Mutating a nanobody against a nucleotidyl transferase domain

The target is a polymerase nucleotidyl transferase domain-containing protein, possibly a single domain of it: MERKNHIVLPKDKIAEFCKRHHIRKLSLFGSCLHGDFGPESDIDLLVEFEPEHIPGLITLSGMEIELSEIIGRNVDLRTPEDLSRYFRKEVVESAEVQYVQ

The starting binder is a nanobody of 123 residues: QWQLVESGGGLVQAGGSLRLSCTASGFTVSEADMGWYRQTAGNEREWVAFIFSGGTILYADSVKGRFTISRDNAKNTVYLQMNSLKPEDTAVYYCAAEFRRPDRRPGPAEEYWGQGTPVTVSS

Structure prediction before any mutation:
Amino acid sequence: MERKNHIVLPKDKIAEFCKRHHIRKLSLFGSCLHGDFGPESDIDLLVEFEPEHIPGLITLSGMEIELSEIIGRNVDLRTPEDLSRYFRKEVVESAEVQYVQ
Amino acid sequence: QWQLVESGGGLVQAGGSLRLSCTASGFTVSEADMGWYRQTAGNEREWVAFIFSGGTILYADSVKGRFTISRDNAKNTVYLQMNSLKPEDTAVYYCAAEFRRPDRRPGPAEEYWGQGTPVTVSS
Repeated sequence: MERKNHIVLPKDKIAEFCKRHHIRKLSLFGSCLHGDFGPESDIDLLVEFEPEHIPGLITLSGMEIELSEIIGRNVDLRTPEDLSRYFRKEVVESAEVQYVQ
Repeated sequence: QWQLVESGGGLVQAGGSLRLSCTASGFTVSEADMGWYRQTAGNEREWVAFIFSGGTILYADSVKGRFTISRDNAKNTVYLQMNSLKPEDTAVYYCAAEFRRPDRRPGPAEEYWGQGTPVTVSS
């Protein structure tokens, strides 16, 4: 018997955040989709930006902080390019979509 | 030439106030994501406050309620008003901006840093 921990994020606030930051797609991945995800676990989010609005590290860190405040838990934002090329396609395809343009 | 110049640092007694200024050249502060950072000797640079180009503002927990970031578009300047200063606020304060140059291809925005302005808070 398989038990899944399922995080439910505030969809309206997430959509508003994504629109303001030119995010094309935002998805859950990592530990929140597997095994026993606890109340103290960080939220791993996969973010895809509009090509003409890709942020640098300063802005990306700010987005992480803002989104952590919205969700009430620490957030790690990752882009597909941050993932190992060996597993990238599998991670992107199995991620649970939270917002898409 | 894209530049950031900080000013307003100095020596102040605990409980006092200072206002830091960060004036941009070459780009418009309202079009940039901008922040204040601070660093003490031997430590990593610490984020303090941030303002997105769209106006959303964030503060580090250690400064909430004491520091205020603001933007004056007419002077092309971002400010950090620091009230109720504590000795632990002693650091070199840096302004940073992220701005996409209009002549760049799609890709990450470029970051710019000032030279820093020292702040000393004595007990």

Numbering is sequential along each chain and follows no antibody scheme. All structures and binding effects here are computed predictions, and none is an experimental finding.

The site on the target includes a loop, P51 to G56, and a helical surface bearing I58, T59, G62, M63, I65, E66 and E69, along with R20 and H21. The nanobody meets it with its framework and its three binding loops, CDR1, CDR2 and CDR3. Each round makes one mutation in the working design, meaning the best design so far.

Round 1. What happens when F52Y adds a hydroxyl to an aromatic ring in CDR2?

Result: The variant is predicted to bind much more weakly, and the working design stands. Nanobody F52 rests against target H21, G62 and M63, whereas the tyrosine variant cannot be placed reliably. This patch may have little tolerance for a polar tip on the ring.

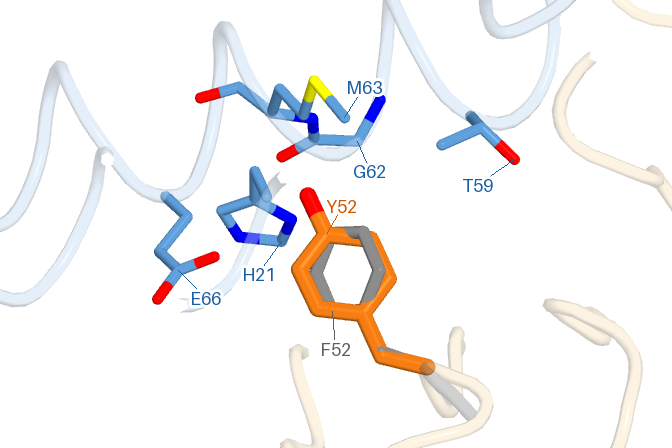
F52Y with target H21, T59, G62, M63 and E66, showing the old side chain in gray, the new one in orange and the target residues in blue. These views use one predicted model apiece and draw its polar contacts as dashes; the description keeps to bonds found in a majority of the models.

Round 2. What about a smaller ring at the same position, F52H?

Result: It scores far below the working design and is dropped. No dependable binding arrangement emerges. Histidine is more polar than phenylalanine and probably makes a poorer cover for target G62 and M63.

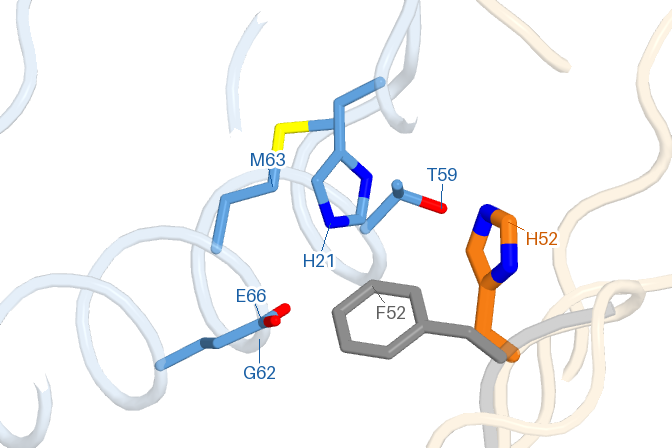
F52H beside target H21, T59, G62, M63 and E66.

Round 3. How does A97M, a longer side chain at the base of CDR3, affect binding?

Result: It is predicted to weaken binding, so alanine stays. Nanobody A97 only grazes target I58. With methionine the nanobody sits differently, and the new side chain finds no lasting partner on the target, so its extra hydrophobic surface apparently goes unused.

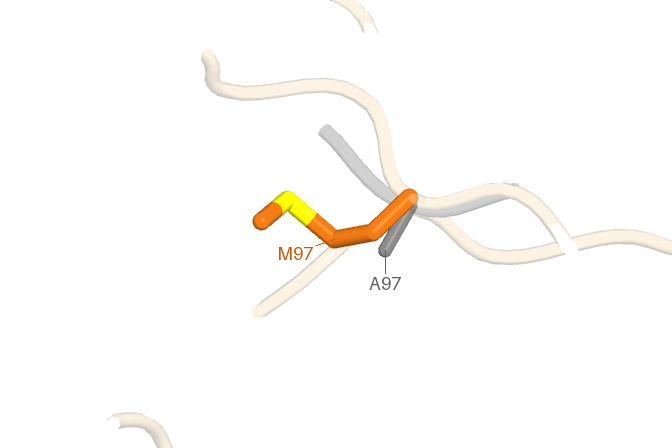
A close view of A97M in the nanobody.

Round 4. What does A96V do one position earlier?

Result: This variant scores far below the working design and is set aside. Nanobody A96 also just brushes target I58, and with valine the complex becomes uncertain. The branched side chain may crowd its surroundings, though there are no reliable contacts to confirm that.

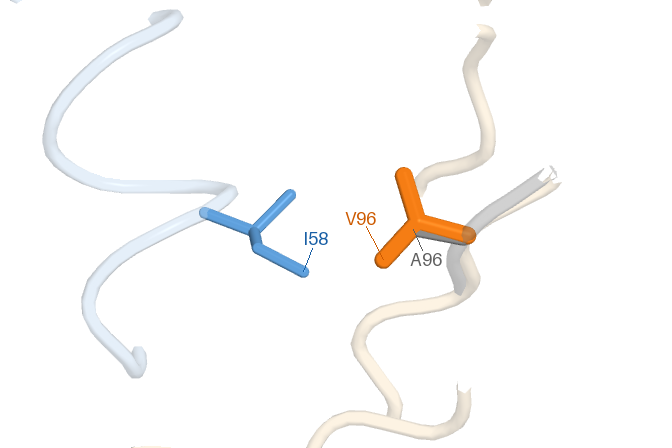
A96V next to target I58.

Round 5. What if E111M trades a charge in CDR3 for a hydrophobic chain?

Result: Predicted binding is much weaker, and glutamate is retained. Nanobody E111 lies against target I58, which might seem a natural partner for methionine, yet the variant finds no convincing position on the target. The contacts do not explain why.

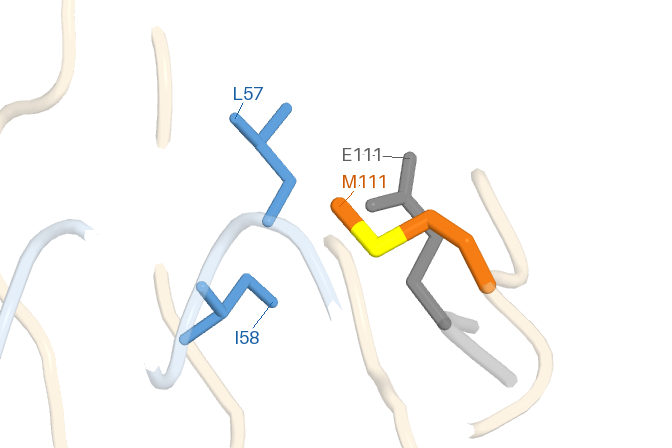
E111M with target L57 and I58.

Round 6. How does E98Q, an amide in place of an acid in CDR3, fare?

Result: It scores about level with the working design and is not adopted. Nanobody E98 nestles against target G56, I58 and T59, hydrogen bonding to their backbone and to the T59 side chain. A carboxylate suits such a spot, where backbone NH groups are exposed at the start of a helix. Q98 merely skims target S84 in a different binding arrangement, so the similar outcome does not show that glutamine can do the same job.

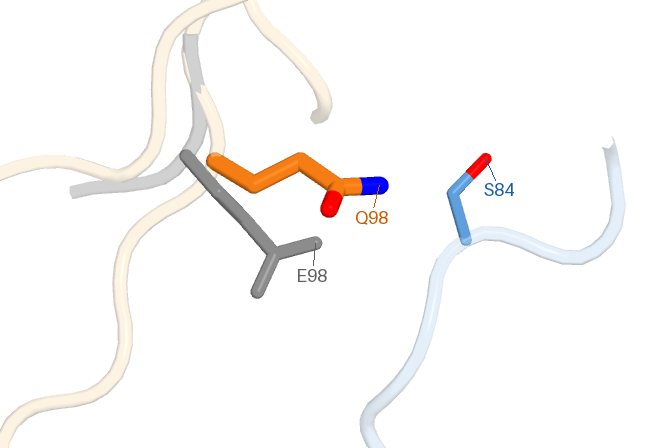
E98Q with target S84.

Round 7. What comes of P106Y, in the middle of CDR3?

Result: The variant is predicted to bind more tightly and becomes the working design. Nanobody P106 hardly reaches target P51, while Y106 lies against both P51 and E52 and hydrogen bonds to E52. Nanobody R105 also gains a salt bridge to target E52, although nanobody R100 loses contact with target H53. Fuller coverage of this end of the target loop plausibly accounts for the gain.

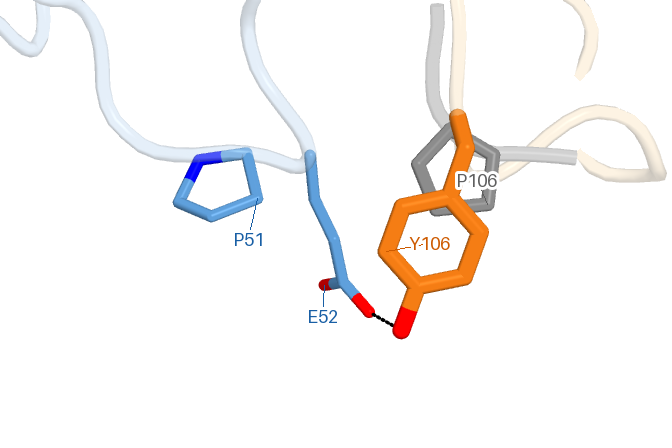
P106Y beside target P51 and E52.

Round 8. What is the effect of T56V, which swaps a hydroxyl for a methyl group in CDR2?

Result: Predicted binding is essentially unchanged, and threonine stays. Nanobody T56 hydrogen bonds to target R20, while valine makes only glancing contact with R20 and E66. That bond seems to contribute little, perhaps because water can serve the arginine equally well.

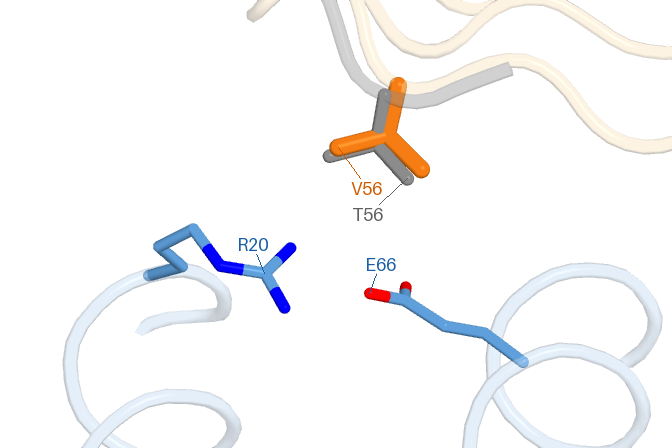
T56V with target R20 and E66.

Round 9. What happens when L58K puts a positive charge in CDR2?

Result: The variant is predicted to bind more weakly and is discarded. Nanobody L58 spans target G62, I65 and E66. Of these, lysine keeps only I65, while adding a salt bridge to target E69. Nanobody Y37 and F50 gain contacts, but nanobody F52 slips off target H21 and M63, and nanobody D33 loses its close fit to target T59. The new charge pair apparently does not repay the lost packing.

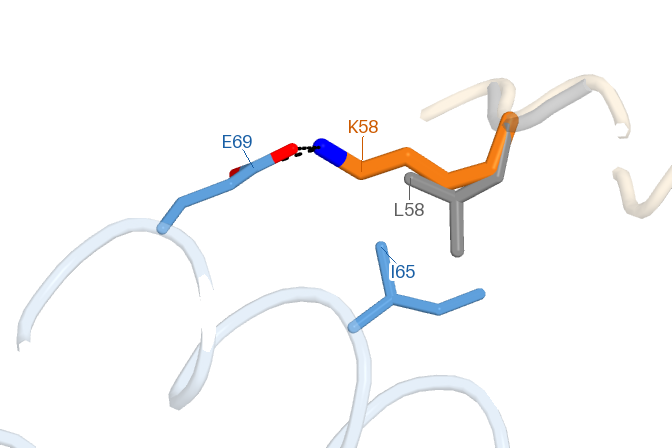
L58K with target I65 and E69.

Round 10. How does a long, charged side chain fare in CDR3, with A109R?

Result: It scores below the working design and is not kept. Nanobody A109 shares a backbone hydrogen bond with target I54. Arginine gives this up, instead touching target P55 and hydrogen bonding to T59. Elsewhere, nanobody R100 loses its bond to target I54, nanobody T56 its bond to target R20, and nanobody Y106 its contact with target P51. Accommodating the bulky side chain may unsettle the neighbouring fit.

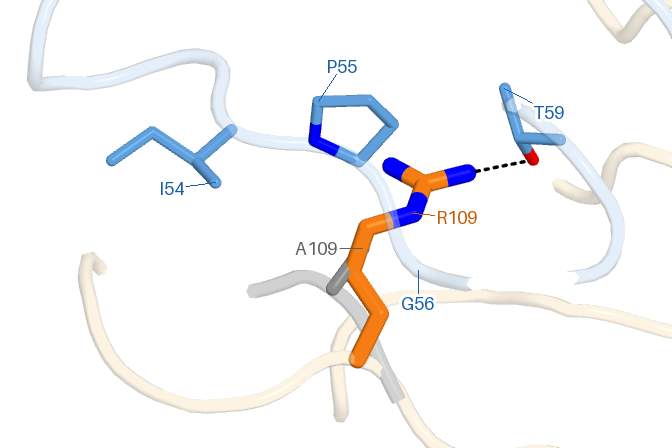
A109R among target I54, P55, G56 and T59.

Round 11. What if R100S shortens a CDR3 side chain?

Result: The mutation is predicted to weaken binding greatly and is dropped. Nanobody R100 hydrogen bonds to the backbone of target E52 and I54, and the serine variant yields no trustworthy complex. Serine is probably too short to reach the target loop.

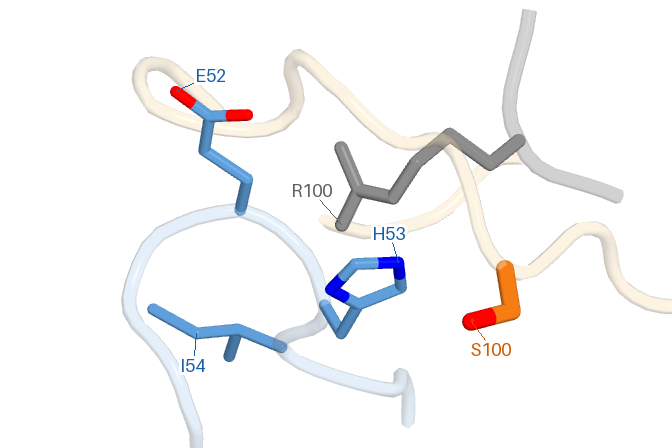
R100S with target E52, H53 and I54.

Round 12. How does F52Y behave now that the nanobody carries Y106?

Result: Once more it scores far below the working design, and phenylalanine remains. Nanobody F52 here covers target H21, G62, M63 and E66. This time tyrosine can be placed: it stays against H21 and hydrogen bonds to E66 and the backbone of G62 and M63. Some packing is gained around target I58 and T59, while nanobody T56 loses its bond to target R20. The new hydrogen bonds may not offset the cost of burying a hydroxyl and disturbing the ring's fit.

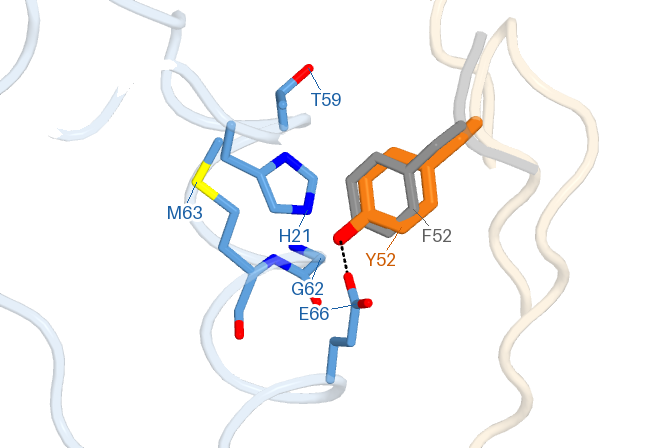
F52Y shown with target H21, T59, G62, M63 and E66.

Round 13. And what of F52N, with a small amide at this position?

Result: Binding is predicted to be much weaker, so the working design is unchanged. With the ring gone, the nanobody has no well-defined place on the target. Tyrosine, histidine and asparagine all add polarity, which suggests that the surface around target G62 and M63 prefers a nonpolar partner.

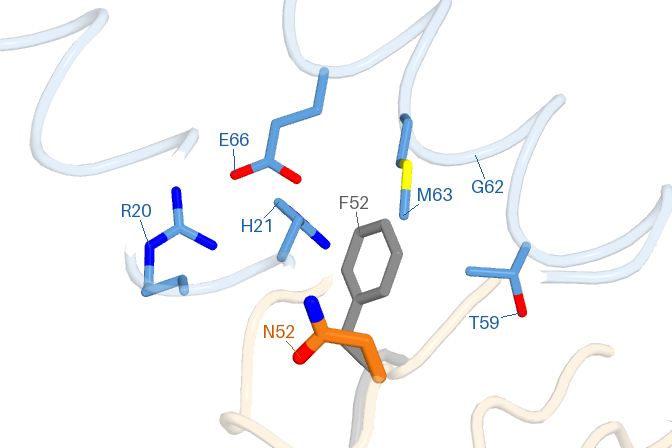
F52N with target R20, H21, T59, G62, M63 and E66.

Round 14. What does R100H, a ring in place of the CDR3 arginine, do?

Result: It is predicted to strengthen binding and joins P106Y in the working design. Histidine gives up arginine's bond to the target E52 backbone, keeps the one to I54, and settles against target H53. Nanobody A109 also gains contact with target P55. Unlike serine, histidine seems large enough to reach the loop, and its compact ring may fit there better than a flexible arginine.

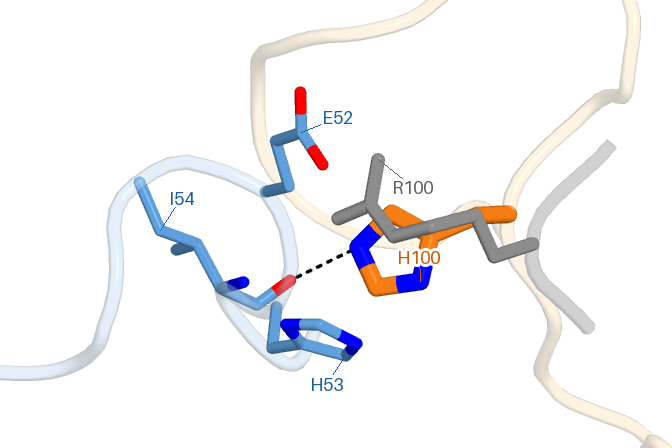
R100H beside target E52, H53 and I54.

Round 15. What follows when A109P puts a proline in CDR3?

Result: The variant scores above the working design and replaces it. Proline has no backbone NH, and the hydrogen bond to target I54 disappears, but its ring lies against target G56 as well as P55. Nanobody F50 gains contact with target G62, while nanobody P108 leaves target I54. Arginine at position 109 loses the same backbone bond and fares worse, so the difference probably lies in proline's compact fit or its stiffening of the loop.

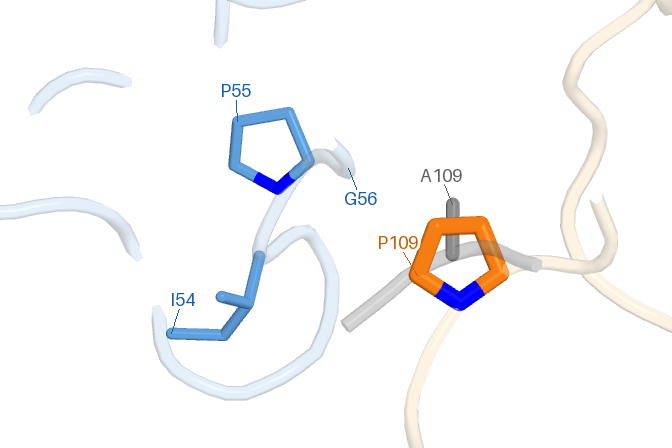
A109P with target I54, P55 and G56.

Round 16. How does E98D, the same charge on a shorter side chain, compare?

Result: It is predicted to bind far more weakly, and glutamate stays. Aspartate retains glutamate's hydrogen bonds and even adds one to the target L57 backbone, but no longer fits snugly against T59. Although nanobody A96 gains contact with target I58, nanobody H100 loses its hold on target H53 and I54, and nanobody L58 parts from target G62. The shorter reach may pull the rest of the interface out of register.

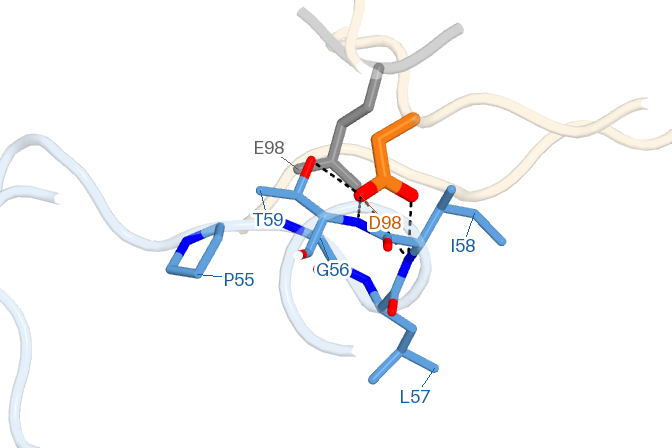
E98D with target P55, G56, L57, I58 and T59.

The best design overall carries R100H, P106Y and A109P, all in CDR3. Its interface is modelled with confidence, and it is predicted to bind much more tightly than the starting nanobody.

Its sequence is: QWQLVESGGGLVQAGGSLRLSCTASGFTVSEADMGWYRQTAGNEREWVAFIFSGGTILYADSVKGRFTISRDNAKNTVYLQMNSLKPEDTAVYYCAAEFHRPDRRYGPPEEYWGQGTPVTVSS

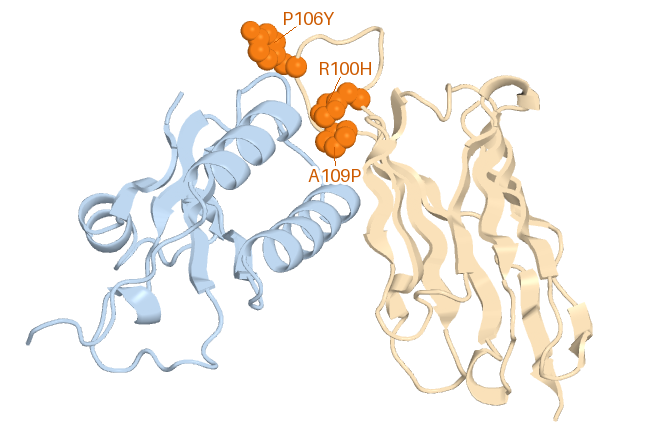
The whole final complex, with the target in pale blue, the nanobody in pale orange and the side chains that differ from the start as orange spheres.

What, then, does this target want from a binder? On its helical surface, the predictions favor nonpolar cover: nanobody F52 over target H21, G62, M63 and E66, and nanobody L58 over target G62, I65 and E66. Around them, nanobody F50 and W113 meet target I58, W47 meets target I65, D33 bonds to target T59, and K64 pairs with target E69, though no round tests these supporting positions.

Where the target loop meets the helix, the predictions favor keeping nanobody E98, whose length appears to let it bond to the backbone without displacing other contacts. Along the loop they favor rings on the nanobody: H100 against target H53, Y106 against target P51 and E52, and P109 against target P55 and G56, with nanobody R105 forming a salt bridge to target E52.

In the nanobody, the predictions argue against polar replacements at 52, lysine at 58, larger side chains at 96 and 97, aspartate at 98, serine at 100, arginine at 109 and methionine at 111. On this surface, they tend not to reward a new hydrogen bond or salt bridge that comes at the expense of the surrounding fit.